Researcher: The target is the phage gp6-like head-tail connector protein from Peptoanaerobacter stomatis: MFKVDYSYYKNEYGGKLSEGEFRPLCISACSLVDMYTFNRIKSDNVIDEVKNAVCELVDFINARTDEKIISSEKIGQGSVTYDTKYEKSLDNSAYDIVRKHLIHTGLMYRGK

The starting binder is this nanobody: EVQLVESGGGLVQAGGSLRLSCVASGIIISLNFMAWYRQPPGNERDWVATIFGERTYYADSVKGRFTVSRDNAKNTLYLQMNSLEPEDTATYYCWDLYKAIWGQGTLVTVSS

Computed backbone of the complex, before any changes:
Amino acid sequence: MFKVDYSYYKNEYGGKLSEGEFRPLCISACSLVDMYTFNRIKSDNVIDEVKNAVCELVDFINARTDEKIISSEKIGQGSVTYDTKYEKSLDNSAYDIVRKHLIHTGLMYRGK
Amino acid sequence: EVQLVESGGGLVQAGGSLRLSCVASGIIISLNFMAWYRQPPGNERDWVATIFGERTYYADSVKGRFTVSRDNAKNTLYLQMNSLEPEDTATYYCWDLYKAIWGQGTLVTVSS
């Protein structure tokens, strides 16, 4: 998996999370980028557009973590609720963030 | 507490098939982005496949050969690997997006 440094997030992107908050979310954001780019990103060639996409995804995931924890919290046997609407909204929003940064890079291109 | 336990790895001949399992506890896998990563000897972890709801995504290198699936009753993620090649030799990890945690891994060795 490719990586994005905290120094880039803080100093170039201007992110507000601490390093401890950033690190696990960065792994999640990189996984989403891997998924939408079909594993085309290699650690020796991480362009700025990819770094910016990861940084925006980090902030996006962070903003939604409390919502996910609440909706997935188990409150007795009959209280478990599957929130497929939330999951679908997350996928669509994450895709839009990646597309905004990477649409013109060719990394998301899917041959017909 | 979230735990992911991979199993099903082993030695297999090129052209063969293998099914990996990842048993999850502390999360409901049908509500999460779940992914398979692999780490070839001496290399970084590479994204392989992701499942979310009814959607599945594959790295270009495994598309058409590998199938990710889940069994919600067993809270278990699967990776069906067909037409295995020596390049598929790696430790395979399952991964949960929201908790950003890895399992211990299961070794797959593909002999020619």

How does it sit?

Modeller: The structures and outcomes here are all computer predictions, with nothing measured. Numbering runs sequentially along each chain, without an antibody scheme.

The nanobody lies across a largely helical surface, using both loops and framework. Its F33, T50, Y57 and W47 gather around target M35, while framework Y37 hydrogen-bonds to target S31 and D34. In CDR2, F52 rests against target E87 and D91, and R55 forms a salt bridge with that D91. In CDR3, L97 meets target S28 and L32.

Researcher: Binder N32, in CDR1, only grazes target E87. Can the N32Y mutant out-bind the start?

Modeller: No, it is predicted to fall short, and no reliable pose emerges. The ring may be too bulky here, though there are no contacts to confirm that.

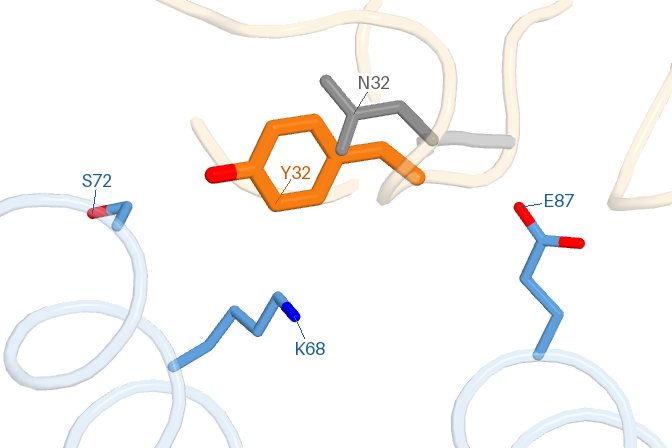
N32Y near target K68, S72 and E87, with the old side chain gray, the new one orange and target residues blue. In every panel, a dashed line is a polar contact in that particular model; only those that persist from model to model count as bonds in the text.

Researcher: Take L31Y/A59W/Y98D, one change per CDR. L31 brushes target D83 and E87, A59 brushes target F38 and N39, and Y98 rests on target L90. Is binding gained or reduced?

Modeller: Gained, in the prediction, so this becomes the working design. Y31 packs against target E87, W59 against target N39, and D98 forms a salt bridge with target K68. Larger rings and a complementary charge plausibly outweigh two contacts lost elsewhere, but no single change can take the credit.

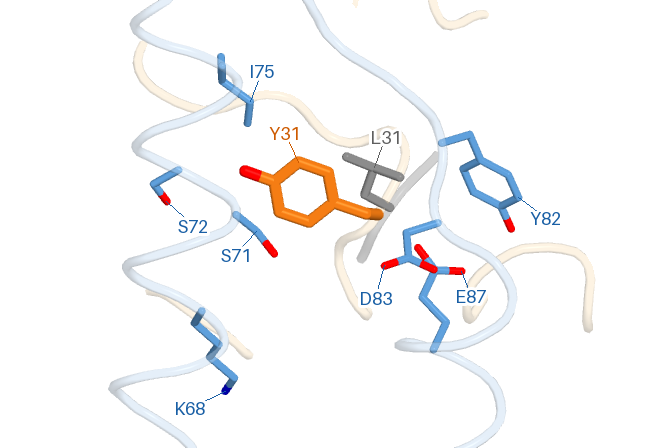
L31Y with nearby target residues, including Y82, D83 and E87.

Researcher: Next is S30M/N32R/F33H in CDR1. S30 has no stable partner, N32 grazes target E87, and F33 covers target S31, L32 and M35. Is it fair to say this outperforms the working design?

Modeller: No, it is predicted to underperform. R32 pairs with target E73 and M30 skims target Y82, but H33 holds no lasting contact. Losing the phenyl ring's hydrophobic packing is a plausible cause, though it isn't isolated.

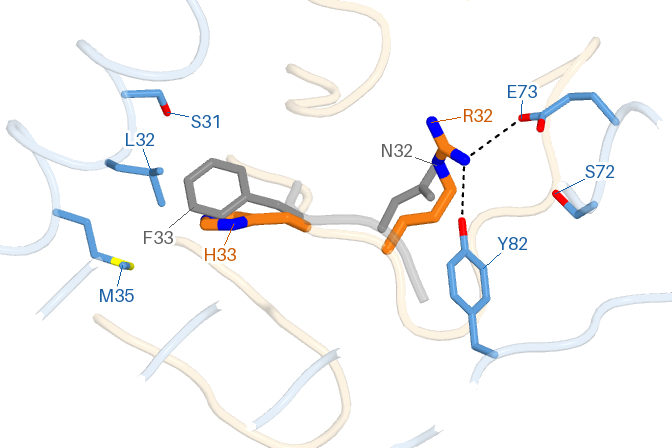
F33H and N32R with target S31, L32, M35 and E73.

Researcher: In Y31D/G53E/L97G, the old Y31 packs against target E87 and G53 grazes it. L97 contacts target S28 and L32, with a backbone hydrogen bond to S28. Is this likely to harm binding?

Modeller: Yes, the predicted harm is large, and the model finds no dependable pose. Two new acids near target E87 could be repelled, while glycine removes the leucine's packing. Any of these might contribute.

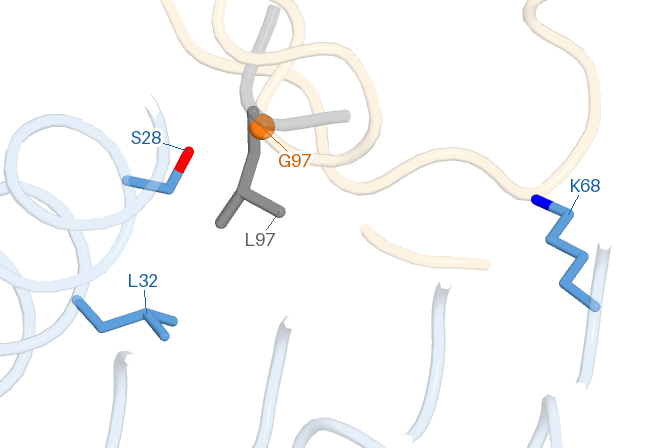
L97G beside target S28, L32 and K68.

Researcher: I28, in CDR1, makes only faint contact with target I75. Can I28L bind better than the working design?

Modeller: No, the prediction is a tie. Leucine finds no steady partner, suggesting that this peripheral position contributes little.

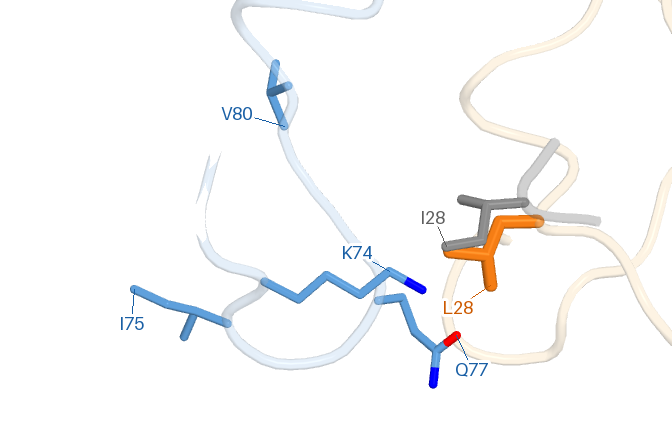
I28L near target K74, I75, Q77 and V80.

Researcher: G53, in CDR2, just reaches target E87. Does G53Q gain or lose binding?

Modeller: Neither; predicted binding is essentially unchanged. Glutamine packs against target E87 and hydrogen-bonds to the backbone of target T84. The pose also shifts, bringing binder D98 near that same E87, so repulsion may offset the gains.

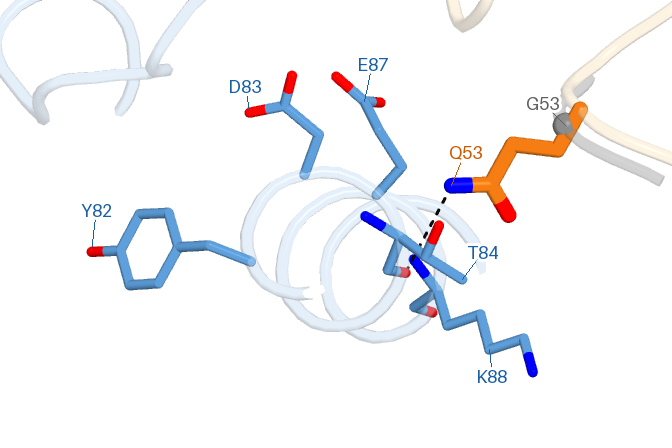
G53Q with target T84, E87 and their neighbours.

Researcher: R55 lies against target K88 and D91, forming a salt bridge with D91. Does R55D outperform the working design?

Modeller: No, it underperforms in the model. Aspartate pairs with target K88 instead, and the pose moves. The new bridge apparently cannot replace arginine's packing and its charge match with target D91.

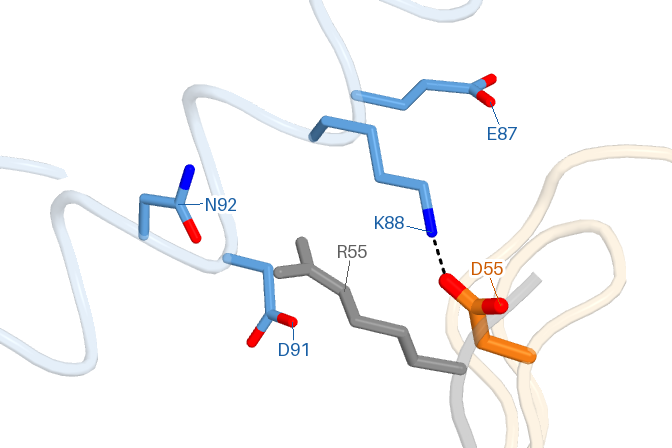
R55D among target E87, K88, D91 and N92.

Researcher: E54, also in CDR2, lightly touches target T84 and E87. Is E54M likely to be harmful?

Modeller: Yes, it is expected to weaken binding. Methionine only skims target E87. A greasy side chain may suit this polar edge poorly, but the contacts offer no clear explanation.

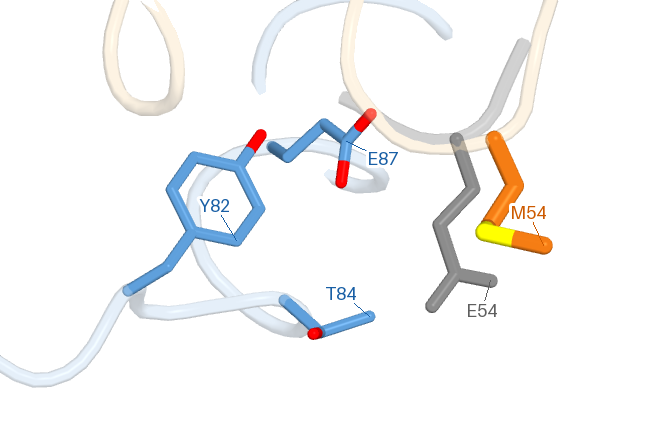
E54M near target Y82, T84 and E87.

Researcher: Back to N32 and its faint contact with target E87. Can N32D out-bind the working design?

Modeller: No, they tie in the prediction, although aspartate gains a salt bridge with target K68. Binder D98 already pairs with that lysine, so a second acid may add little.

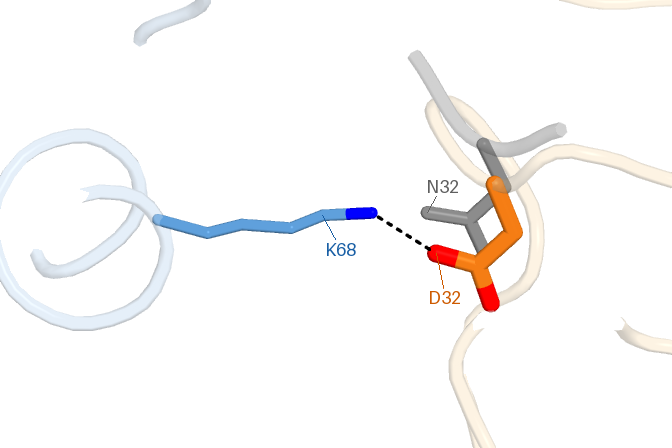
N32D beside target K68.

Researcher: Consider F33Y/Y57M/L97V. F33 covers target S31, L32 and M35. Y57 packs against target M35 and hydrogen-bonds to target D91, and L97 holds target S28 and L32. Is binding gained or reduced?

Modeller: Predicted binding is reduced. Y33 hydrogen-bonds to target D91, while M57 loses that bond and lies against target M35 and F38. V97 keeps leucine's partners and adds target S31. With so much contact retained, neither the cause nor the responsible change is evident.

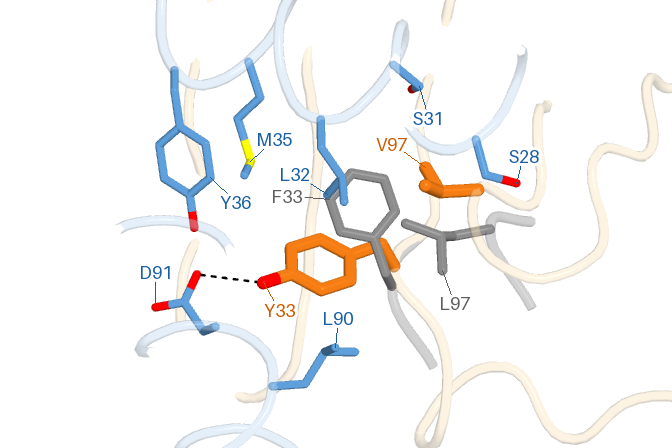
F33Y and L97V with target S28, S31, L32, M35, L90 and D91.

Researcher: G53S puts a small side chain where glycine grazes target E87. Would you say it outperforms the working design?

Modeller: No, predicted performance is on par. Serine packs against target E87, but as with glutamine, that contact seems to be worth little.

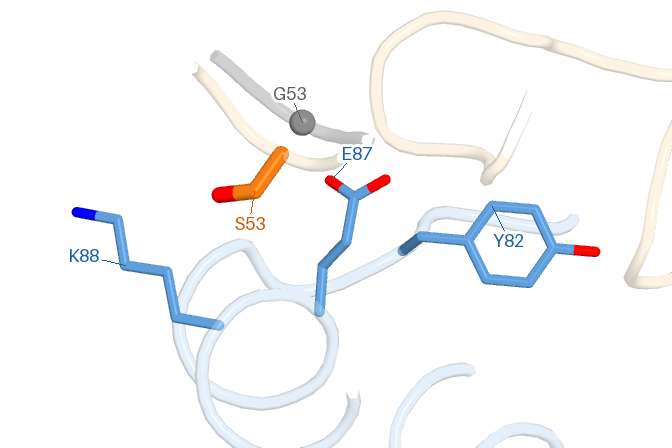
G53S near target Y82, E87 and K88.

Researcher: W59, in CDR2, rests on target N39. Is W59I likely to hurt?

Modeller: Yes, severely, according to the model, which no longer places the binder with confidence. A branched aliphatic side chain probably cannot reproduce the flat indole's fit against that target loop.

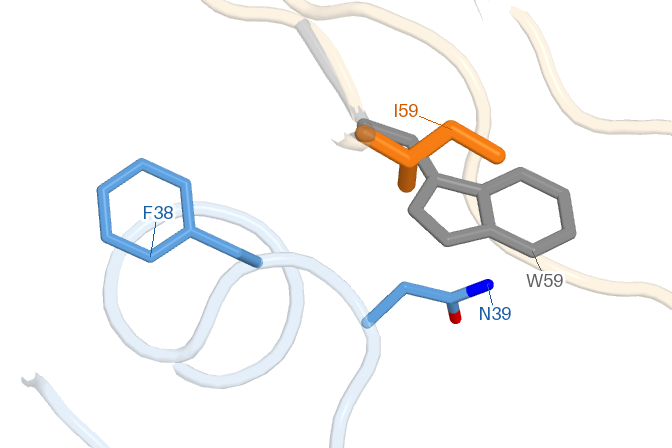
W59I, overlaid on the working design's pose, with target F38 and N39.

Researcher: Now take F33Y alone, where phenylalanine covers target S31, L32 and M35. Can it out-bind the working design?

Modeller: Yes, it is predicted to, and it becomes the new working design. Tyrosine keeps that packing and hydrogen-bonds to target S31, including its backbone. The hydroxyl seems to add a polar anchor without sacrificing the ring. The earlier triple's loss therefore probably involved Y57M, L97V or both.

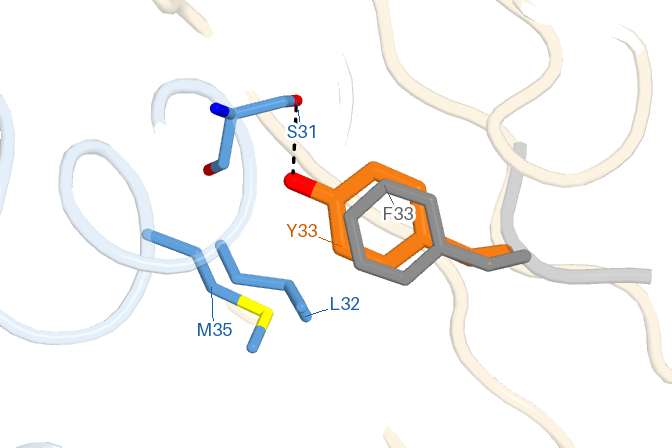
F33Y against target S31, L32 and M35.

Researcher: What about Y31L/W59A/D98N? Y31 now lies against target V80, T84 and E87, and W59 against target N39. D98 pairs with target K68 but sits near the like charge of target E87. Is binding gained or reduced?

Modeller: Reduced, by the model's estimate. L31 packs against target Y82, A59 hardly reaches target F38 and N39, and N98 touches target K68 without a salt bridge. This supports the value of the two rings and the acid as a group, without separating them.

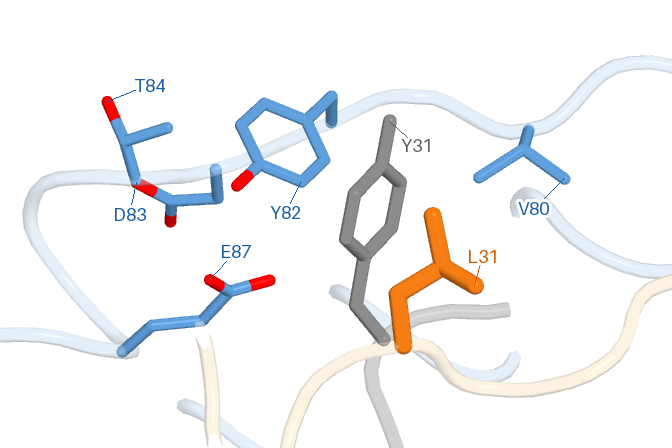
Y31L with target V80, Y82, D83, T84 and E87.

Researcher: Next is F52L/Y58L/L97Q. F52 spans target L32, M35, E87, L90 and D91. Y58 grazes target F38, and L97 holds target S28 and L32. Does this mutant outperform the working design?

Modeller: No, it is predicted to underperform badly, in a shifted pose. L52 keeps only target E87 and D91, and L58 has no stable partner. Q97 still touches target S28 but loses the backbone bond and target L32. Uncovering the target's hydrophobic patch from two sides is a likely reason.

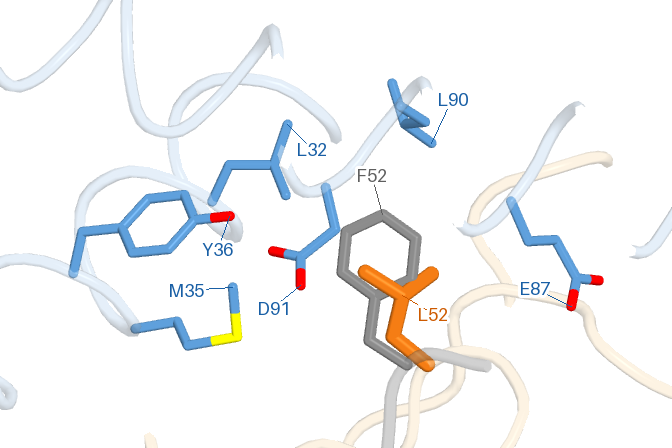
F52L with target L32, M35, Y36, E87, L90 and D91.

Researcher: F52W alone also replaces the ring spanning that patch and its two flanking acids. Is it likely to be harmful?

Modeller: No, the predicted benefit is large, and it becomes the working design. Tryptophan retains phenylalanine's partners and adds a hydrogen bond to target E87. Nearby, binder E54 gains packing on target T84, and R55 on target K88 and D91. Indole offers a broad nonpolar face and an NH donor, which seems well suited to a hydrophobic patch with an acidic rim.

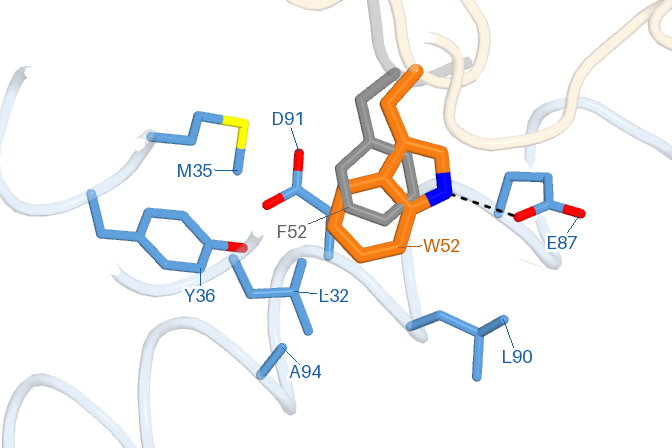
F52W with target L32, M35, E87, L90, D91 and their neighbours.

Researcher: In Y31S/T50I/W52I, the old Y31 lies along target Y82, D83 and T84, and T50 touches target M35. W52 covers the patch and bonds to target E87. Can this mutant out-bind the working design?

Modeller: No, it falls far short in the prediction. The binder's S31 makes a backbone hydrogen bond to target K68, and I50 touches target S31 and M35, but I52 keeps only target D91. The pose shifts and Y33 loses its bonds to target S31. Removing both rings probably matters, though the changes act together.

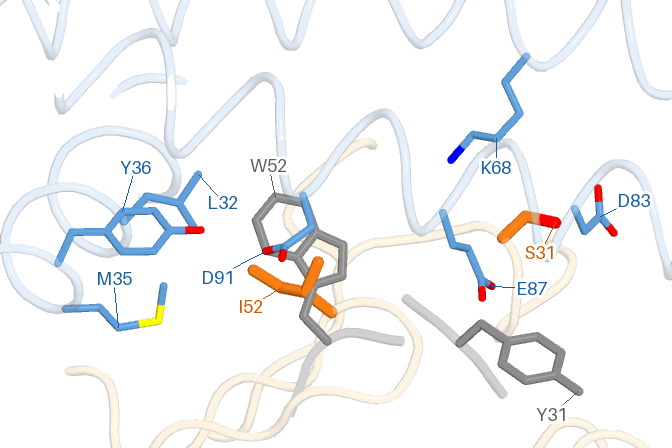
W52I and Y31S with target L32, M35, K68, D83, E87 and D91.

Researcher: L97 packs against target S28 and L32, and its backbone bonds to S28. Is binding gained or reduced with L97Y?

Modeller: Sharply reduced, the model predicts. Tyrosine additionally reaches target I61 and L90, but the backbone hydrogen bond disappears. The ring may push CDR3 out of position, costing more than the extra packing returns.

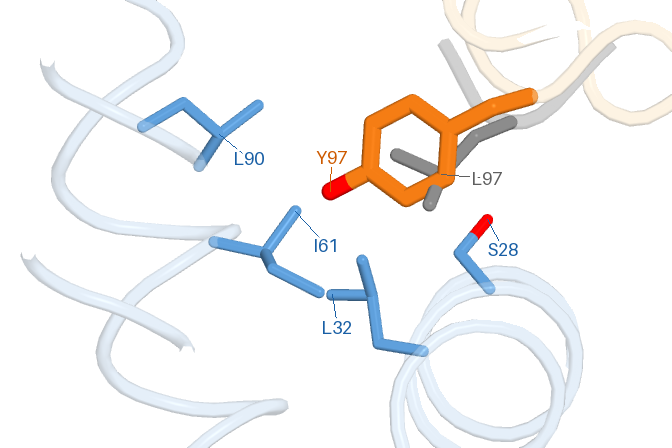
L97Y among target S28, L32, I61 and L90.

Researcher: I28 has no steady partner in the working design. Does I28F perform better?

Modeller: No, the two are predicted to be on par. Phenylalanine only brushes target E73, which again suggests a position outside the main interface.

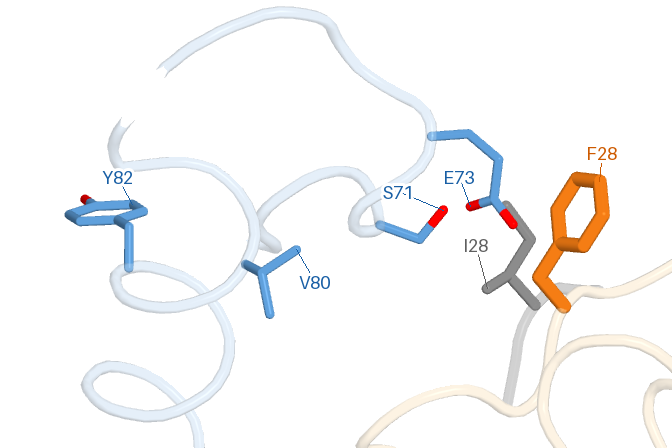
I28F near target S71, E73, V80 and Y82.

Researcher: Which design is best overall?

Modeller: The one carrying L31Y/F33Y/F52W/A59W/Y98D, which has a confidently modelled interface and is predicted to bind far better than the start: EVQLVESGGGLVQAGGSLRLSCVASGIIISYNYMAWYRQPPGNERDWVATIWGERTYYWDSVKGRFTVSRDNAKNTLYLQMNSLEPEDTATYYCWDLDKAIWGQGTLVTVSS

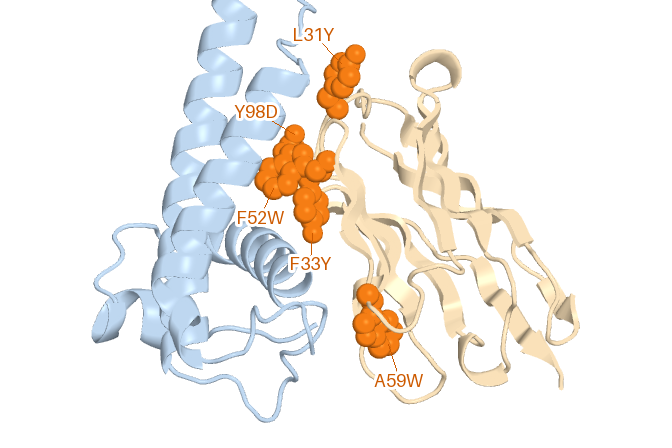
The final complex, with the target pale blue, the binder pale orange and side chains that differ from the start as orange spheres.

Researcher: What does this target want from a binder?

Modeller: The predictions favor aromatic cover over target L32, M35 and L90, combined with hydrogen bonds at the patch's edge. Binder W52 does this by bonding to target E87, and Y33 by bonding to target S31. They also favor tryptophan at 59 against target N39, arginine at 55 facing target D91, and leucine at 97 with its backbone bond to target S28. Binder Y31 and D98 are supported only as part of a group. Framework Y37 and W47 contact the target too, but were never varied.

The predictions argue against shrinking the rings at 33, 52 or 59, placing tyrosine at 32 or 97, reversing the charge at 55, or putting methionine at 54. Single changes at 28 and 53 make little difference, and extra contacts alone do not reliably improve predicted binding.